# Reading a minibinder interface on a GFA family protein

The target is a GFA family protein from Rhizobium leguminosarum, or possibly one domain of it. The site combines a helical stretch, where hydrophobic and charged side chains alternate, with strands and loops bearing several basic residues.

Target sequence: MFRRHYVSNLFRPCRHRLSARVAEIAAISSVAANGAKASNRVGSYVERRASCSCGALSIIAGGNPLKISVCHCAACQRRTGSSFGVGVFFASETTEETGLSSTFRRSGDSGKLIEFHFCPTCGSTVFWKREFRPGLTAVALGCFDEKRDLEPSQAVYDENRHAWVSIDIPQQKI

Starting minibinder, 73 residues: QESDAEELFKLIKLVIKQRGITEEKFAMRHGGDEDDESPAVKLFKRFLASESSSDFSDDELENMADMIKRIVQ

Folding the sequences together gives this model.
């Protein structure tokens, strides 16, 4: 008679990190979705101001960003005159633009238009909007007055990343 | 008995269905800056099309778990 059965997952090299993820997702799957929200917490709402270099073009963005992305694509490198761009994405309904902007429109990789807003006086690009996602407004991270707590959650176009650039994004392993 | 990888894959698929996470909803959170395509969105499309964890590395499974968690939390 066999003494006991192997549990093959006990000997897998997957280690405890997948087991922890199993537990986390199982907990999420066990919670009923779609309950009425009890309330919005007023004390957690934060407004942030971003502006061009001279201050004439500005935007106020409210609440938590939907995402914060590092972009290594060639167009973002050209736009910033730097090694990458960083966009902070908000629901457009939480944003309020002030001042005169000039615009530049180009196609993204999908062929959809992107409209960049820059100050006609100092040239800083402050925010942009995708035609395909009109409810989403991106703000240049560097234009925010208070930005130290804004950390990227992803990087895109890694194939264009300069070899000397390394950015610690603990939430992304792709 | 199922591996942790297969169990995680099935749980991810279950949460996607339970919470109505469409490609559009996923892309609003994890899509690219200039269009929706990104490594994350490509991985999500592969998850929707797949029926087995064997199509994915442990890193890909863990990444998808984290990305789904960020949408539902």
């Amino acid at each position: 008679m066999f003494r006991r059965h192997y549990v093959s997952n006990l000997f897998r090299p997957c280690r405890h990190r997948l087991s922890a993820r199993v537990a986390e997702i199982a907990a999420i799957s066990s919670v009923a979705a779609n309950g009425a929200k009890a309330s919005n917490r007023v004390g957690s709402y934060v407004e942030r101001r971003a502006s061009c270099s001279c201050g004439a073009l500005s935007i106020i963005a409210g609440g938590n960003p939907l995402k914060i992305s590092v972009c290594h694509c060639a167009a973002c490198q050209r736009r910033t005159g730097s090694s990458f761009g960083v966009g902070v994405f908000f629901a457009s309904e939480t944003t309020e633009e002030t001042g005169l902007s000039s615009t530049f429109r180009r196609s993204g990789d999908s062929g959809k238009l992107i409209e960049f807003h820059f100050c006609p006086t100092c040239g800083s690009t402050v925010f942009w909007k995708r035609e395909f996602r009109p409810g989403l407004t991106a703000v240049a991270l560097g234009c925010f007055d208070e930005k130290r707590d804004l950390e990227p959650s992803q990087a895109v176009y890694d194939e264009n990343r300069h070899a000397w650039v390394s950015i610690d994004i603990p939430q992304q392993k792709i | 008995q199922e591996s942790d990888a297969e169990e995680l894959f099935k749980l991810i698929k279950l949460v996607i269905k339970q919470r109505g996470i469409t490609e559009e909803k996923f892309a609003m959170r994890h899509g690219g800056d200039e269009d929706d395509e990104s490594p994350a969105v490509k991985l999500f499309k592969r998850f929707l099309a797949s029926e087995s964890s064997s199509d994915f590395s442990d890193d890909e499974l863990e990444n998808m778990a984290d990305m789904i968690k960020r949408i539902v939390q």

Binder helices 1 and 4 lie against the helical stretch, while an acidic loop following helix 2 reaches across the strands. All structures and binding effects described here are inferred by computation, not observed in experiments. Each variant carries mutations in the binder and is compared with the parent, the best design so far.

## Helix 4 and the target's helical arginines

The first variant changes glycine 31 to proline and aspartate 66 to histidine, and computed binding goes down sharply. In the parent, the Gly31 backbone hydrogen-bonds to target Lys67 and Gln154, and Asp66 forms a salt bridge with target Arg21. The variant has no reliable bound arrangement. Proline restricts the backbone and lacks an amide hydrogen, which may disrupt the loop, although either mutation could be responsible.

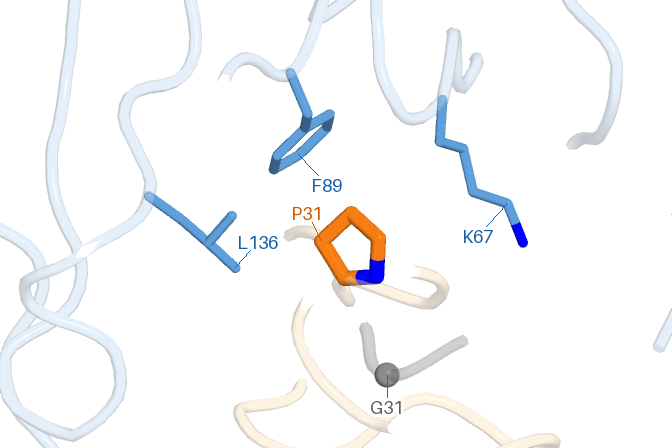
Glycine 31 to proline near target Lys67, Phe89 and Leu136, with the old residue gray, the new one orange and target residues blue. Dashes in these pictures mark polar contacts in a single prediction; the text counts only contacts that most of the models share.

Combining leucine 8 to alanine, aspartate 58 to glutamate and aspartate 66 to proline is predicted to be strongly deleterious. Leu8 normally nestles against target Arg21, Val22 and Ile25, and Asp58 against target Leu18. The new contacts are uncertain, but alanine plausibly leaves a cavity, while proline cannot bridge to target Arg21 and may distort helix 4.

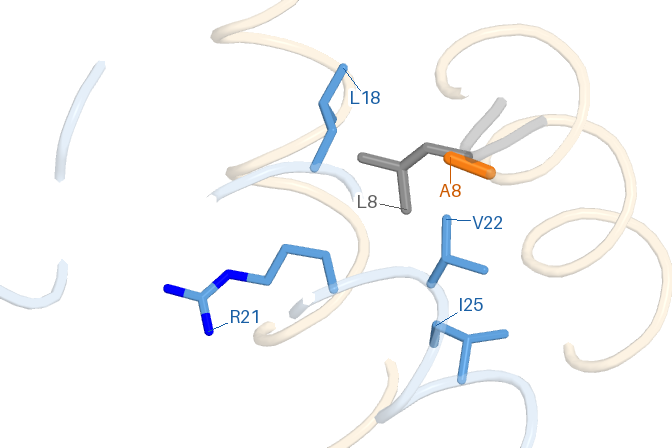
Leucine 8 to alanine beside target Leu18, Arg21, Val22 and Ile25.

With methionine 28 to serine and glutamate 62 to glutamine, the modelled interaction gets much weaker. Met28 only grazes the target, whereas Glu62 forms salt bridges with target Arg17, Arg21 and Lys173. Glutamine has similar size but no charge, a possible reason why this double mutant cannot be placed reliably.

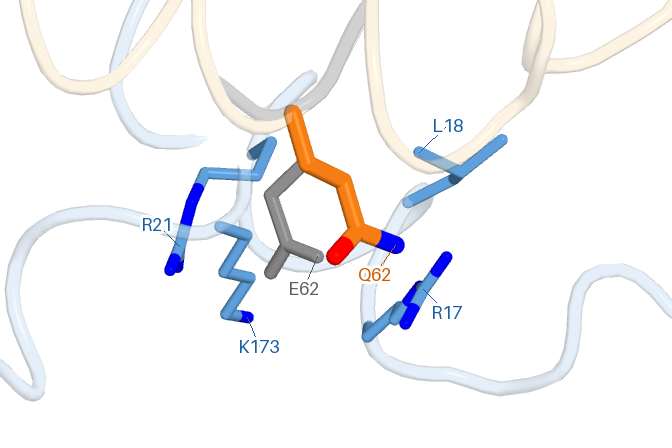
Glutamate 62 to glutamine, overlaid on the parent's pose, with target Arg17, Arg21 and Lys173.

Changing leucine 14 to isoleucine and aspartate 66 to arginine is predicted to be neutral, so the parent stays. Either residue at 14 merely brushes target Ser29. Arg66 gives up the bridge to target Arg21, but removes a like-charge pairing with target Glu24 and hydrogen-bonds to the backbone of target Gln171. Binder Asp33 also gains hydrogen bonds, and these effects may roughly cancel.

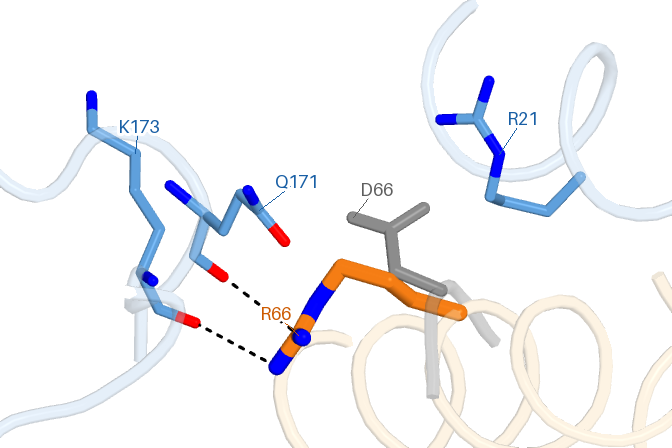
Aspartate 66 to arginine among target Arg21, Gln171 and Lys173.

## Helix 1, the hydrophobic patch and the loop

Computed binding goes down with valine 15 to threonine and aspartate 35 to asparagine. Val15 rests on target Ile28 and Ser29. Asp35 touches target Ser110 and makes a backbone hydrogen bond to target Arg130, but lies near the target's negative Asp109. The variant's placement is uncertain; perhaps a hydroxyl in the hydrophobic patch costs more than relieving that repulsion gains.

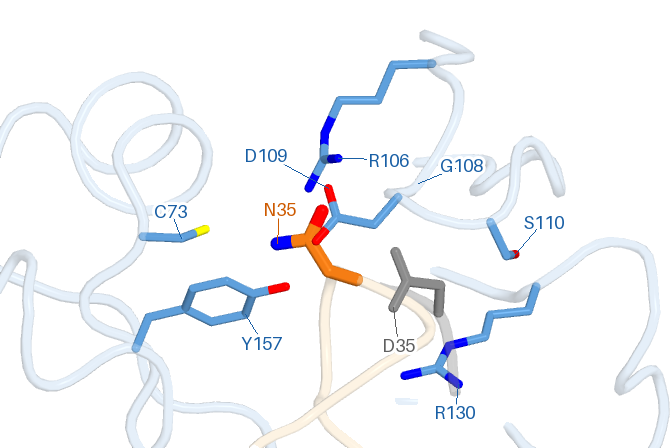
Aspartate 35 to asparagine near target Arg106, Asp109, Ser110 and Arg130.

The next variant takes aspartate 4 to glutamate, leucine 11 to phenylalanine and valine 15 to phenylalanine, and the modelled interaction gets far weaker. In the parent, Asp4 hydrogen-bonds to target Ser19, while Leu11 fits against target Val22, Ile25 and Ala26, a turn away from binder Val15. Two aromatic rings may be too bulky between these helices, though there is no dependable structure to confirm it.

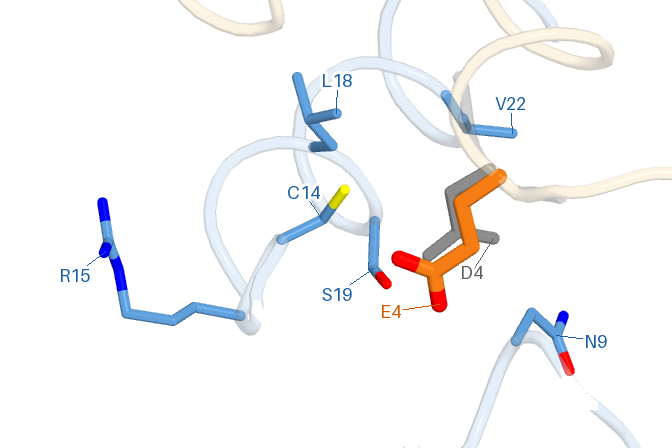
Aspartate 4 to glutamate, overlaid on the parent's pose, with target Arg15, Leu18 and Ser19.

Mutating arginine 19 to tyrosine, histidine 30 to phenylalanine and alanine 65 to glutamine is predicted to be beneficial, and this variant becomes the parent. Arg19 hydrogen-bonds to the target backbone at Ile28 and Val31; Tyr19 instead lies against target Ile28 and Ala32, a nonpolar surface that should suit a ring. Position 30 still only skims target Gln154. Gln65 keeps alanine's contact with target Ile25 and adds hydrogen bonds to the target's Glu24 and Arg21 backbone. No single mutation can be credited.

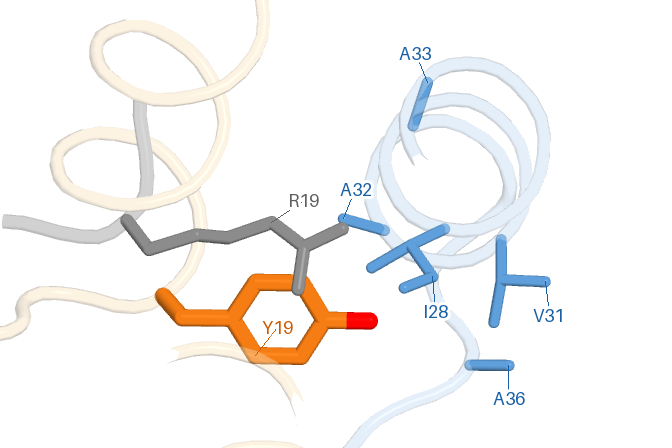
Arginine 19 to tyrosine beside target Ile28, Val31 and Ala32.

With glycine 32 to aspartate and glutamine 65 to alanine, computed binding goes up, and both mutations carry forward. Asp32 rests against target Val156, replacing glycine's backbone hydrogen bond to target Lys67. The restored Ala65 loses glutamine's hydrogen bonds but still touches target Ile25, so those bonds appear dispensable. Elsewhere, binder Leu11 regains contact with target Val22, and Tyr19 gains a hydrogen bond to the backbone of target Ile28. The gain may reflect a better overall fit.

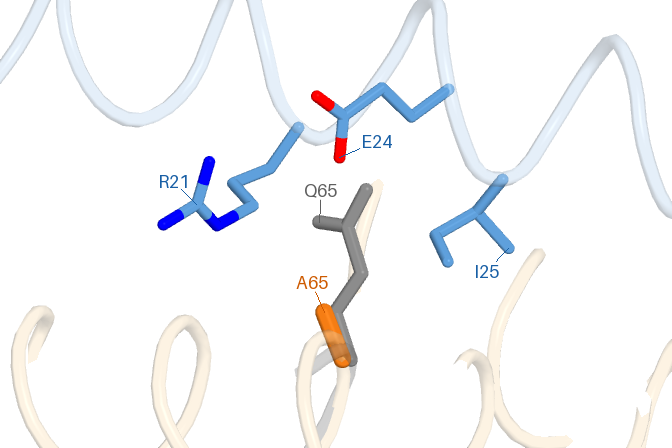
Glutamine 65 to alanine facing target Arg21, Glu24 and Ile25.

## The rim and the charged face of helix 4

Phenylalanine 30 to leucine, together with proline 39 to glutamate, makes the modelled interaction much weaker. Phe30 has little target contact, while Pro39, in helix 3, leans on target Ile174. No trustworthy complex emerges. A charge may suit that hydrophobic neighbour poorly, or either mutation may alter the binder's own shape.

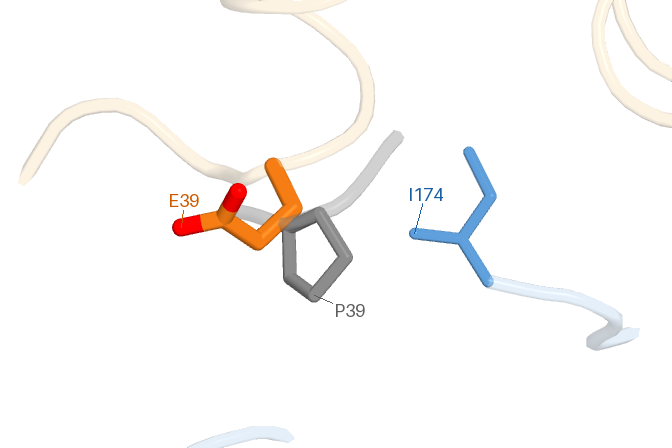
Proline 39 to glutamate next to target Ile174.

Aspartate 4 to asparagine and aspartate 58 to glutamate leave computed binding essentially unchanged, and neither is kept. Asn4 touches target Ser19 without aspartate's hydrogen bond. The longer Glu58 retains contact with target Leu18 and adds a salt bridge to target Arg17. The trade may be even, or both contacts may matter little.

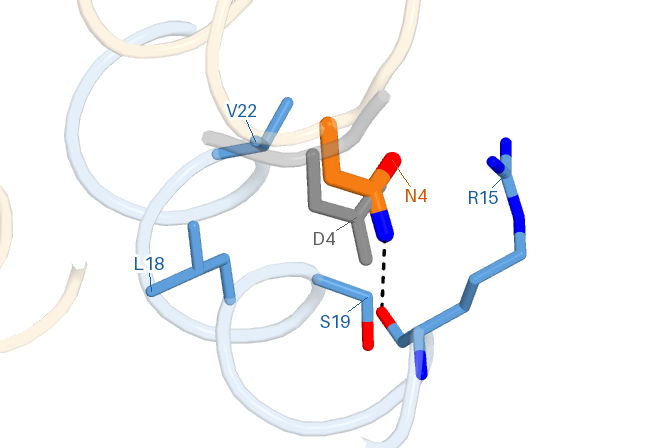
Aspartate 4 to asparagine near target Leu18, Ser19 and Val22.

The pairing of glutamate 62 to leucine with lysine 69 to asparagine is predicted to be highly deleterious. The parent's Glu62 bridges to target Arg17 and Arg21, while Lys69 bridges to target Glu24 and lies along target Ile28. Both charges disappear, and the binding geometry becomes uncertain. Both variants that neutralize position 62 fare badly, suggesting that its charge matters, although each carries another mutation.

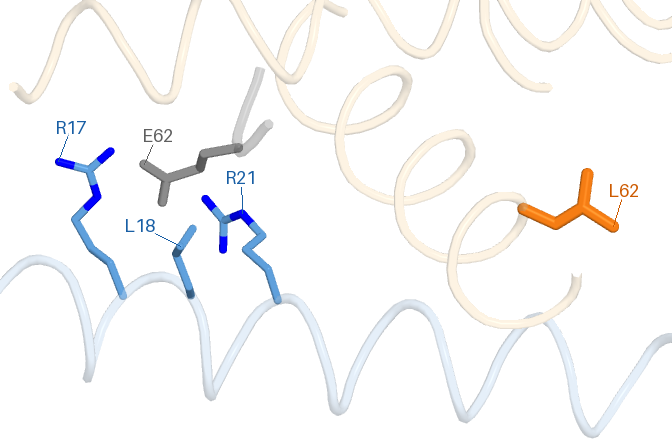
Glutamate 62 to leucine, overlaid on the parent's pose, with target Arg17, Leu18 and Arg21.

## The acidic loop and helix 2

Computed binding goes down steeply for leucine 11 to isoleucine, glutamate 34 to methionine and aspartate 36 to histidine. Ile11 shifts from target Val22 toward Ser29. Met34 touches target Cys76, Ile114 and Tyr157 but forfeits the salt bridge to target Arg106. His36 exchanges bridges to target Arg130 and Arg133 for a hydrogen bond to target Asp109 and contact with Tyr157. The new contacts seem a poor substitute for charge pairing, though altered helix 1 packing may contribute.

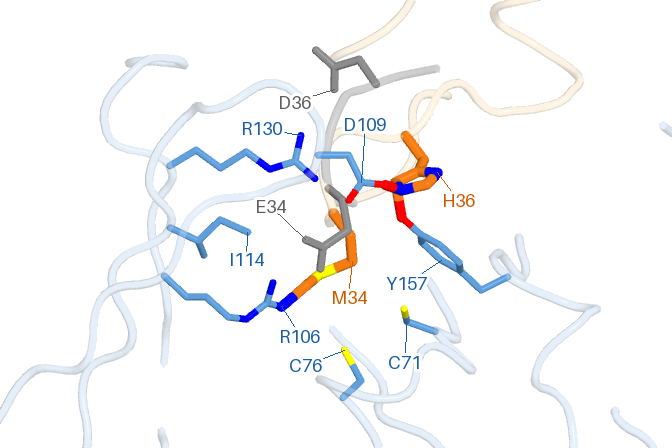
Glutamate 34 to methionine and aspartate 36 to histidine among target Arg106, Asp109, Ile114, Arg130 and Tyr157.

Another variant changes binder glutamate 24 to tyrosine, alanine 27 to glutamine and aspartate 32 to tryptophan; the modelled interaction gets far weaker. Tyr24 and Trp32 keep their predecessors' contacts with target Arg133 and Val156, respectively, and Gln27 adds a hydrogen bond to that arginine. These local contacts do not explain the drop. However, binder Asp33 loses a salt bridge to target Lys67, and Asp35 leaves target Ser110, so the added bulk may displace the loop.

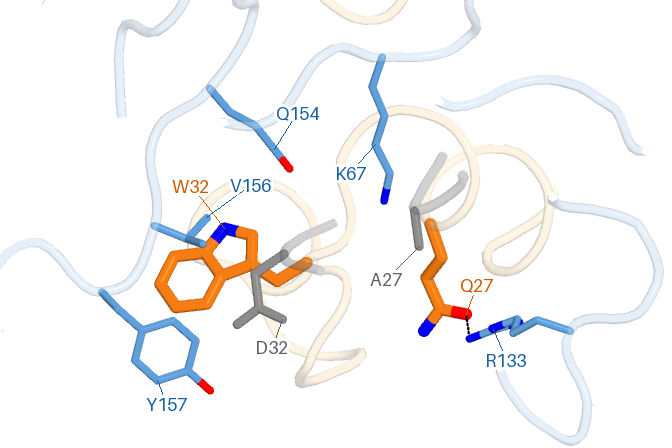
Aspartate 32 to tryptophan and alanine 27 to glutamine with target Lys67, Arg133 and Val156.

Aspartate 36 to asparagine plus valine 72 to alanine is predicted to be deleterious. Asn36 loses the bridges to target Arg130 and Arg133 and finds no lasting partner. In helix 4, Ala72 scarcely reaches target Ile28, which valine contacts directly. Lost charge and lost packing are both plausible causes.

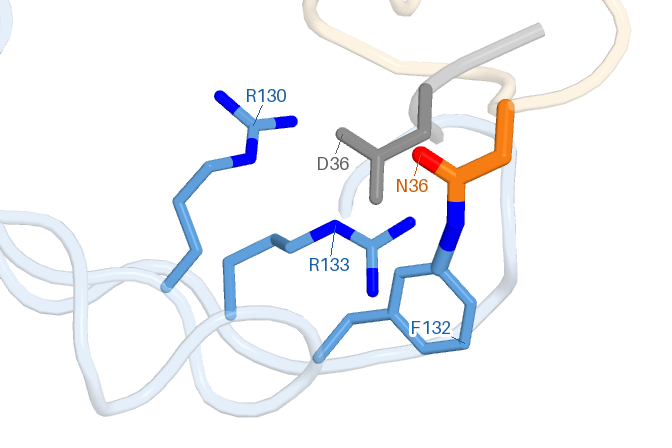
Aspartate 36 to asparagine near target Arg130, Phe132 and Arg133.

## The C-terminal half of helix 4

With asparagine 63 to tyrosine, aspartate 66 to glutamate and lysine 69 to serine, computed binding goes down. Tyr63 loses asparagine's contact with target Lys173, while Glu66 preserves the bridge to target Arg21. Ser69 reduces the salt bridge with target Glu24 to a hydrogen bond and no longer reaches target Ile28. Packing against target Val156 and Ile174 also lapses, so the cost may be spread across the interface.

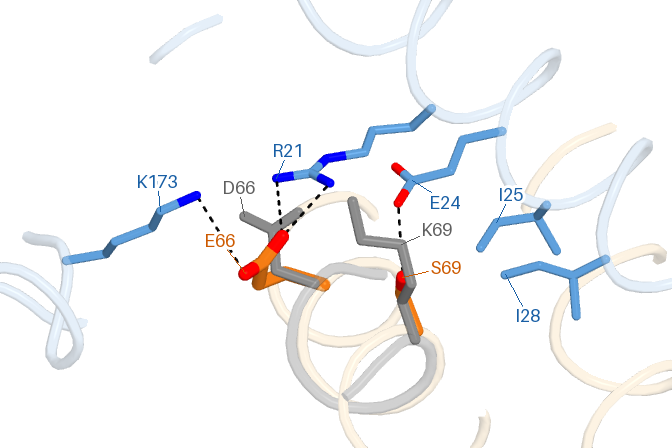
Lysine 69 to serine and aspartate 66 to glutamate facing target Arg21, Glu24 and Ile28.

## The interface as a whole

The best design differs from the start by arginine 19 to tyrosine, histidine 30 to phenylalanine and glycine 32 to aspartate, and its modelled interaction is far stronger.

Its sequence: QESDAEELFKLIKLVIKQYGITEEKFAMRFGDDEDDESPAVKLFKRFLASESSSDFSDDELENMADMIKRIVQ

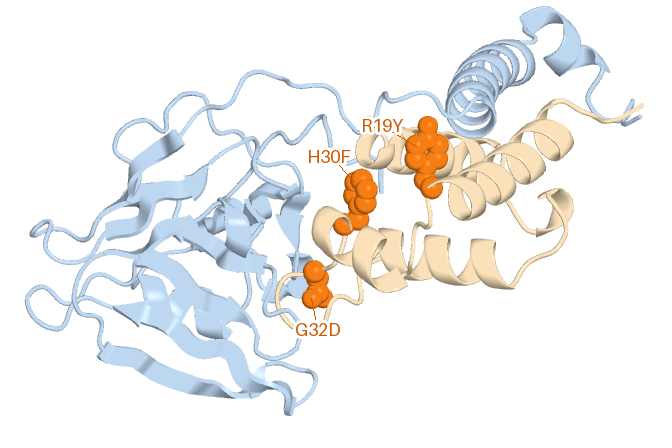
The final complex, with the target pale blue, the binder pale orange and side chains that differ from the start as orange spheres.

Along the target's Val22, Ile25 and Ile28, the predictions favor aliphatic binder residues: Leu8, Leu11, Val15, Ala65 and Val72, with Tyr19 extending the patch toward target Ala32. Around it they favor complementary charges, with Glu62 facing target Arg17 and Arg21, and a long, positive Lys69 facing target Glu24. In the loop they favor Gly31 for backbone hydrogen bonds, followed by acidic residues: Asp32 against target Val156, and Asp33, Glu34 and Asp36 pairing with the target's Lys67, Arg106, Arg130 and Arg133.

Binder positions 4, 14, 58 and 66 appear to tolerate some substitutions. Because the mutations come in groups, lessons about single positions remain inferences. With that caution, the predictions argue against neutralizing binder positions 34, 36, 62 and 69, shrinking the aliphatic contacts or making them polar or aromatic, crowding the loop, and placing proline at 31 or within helix 4.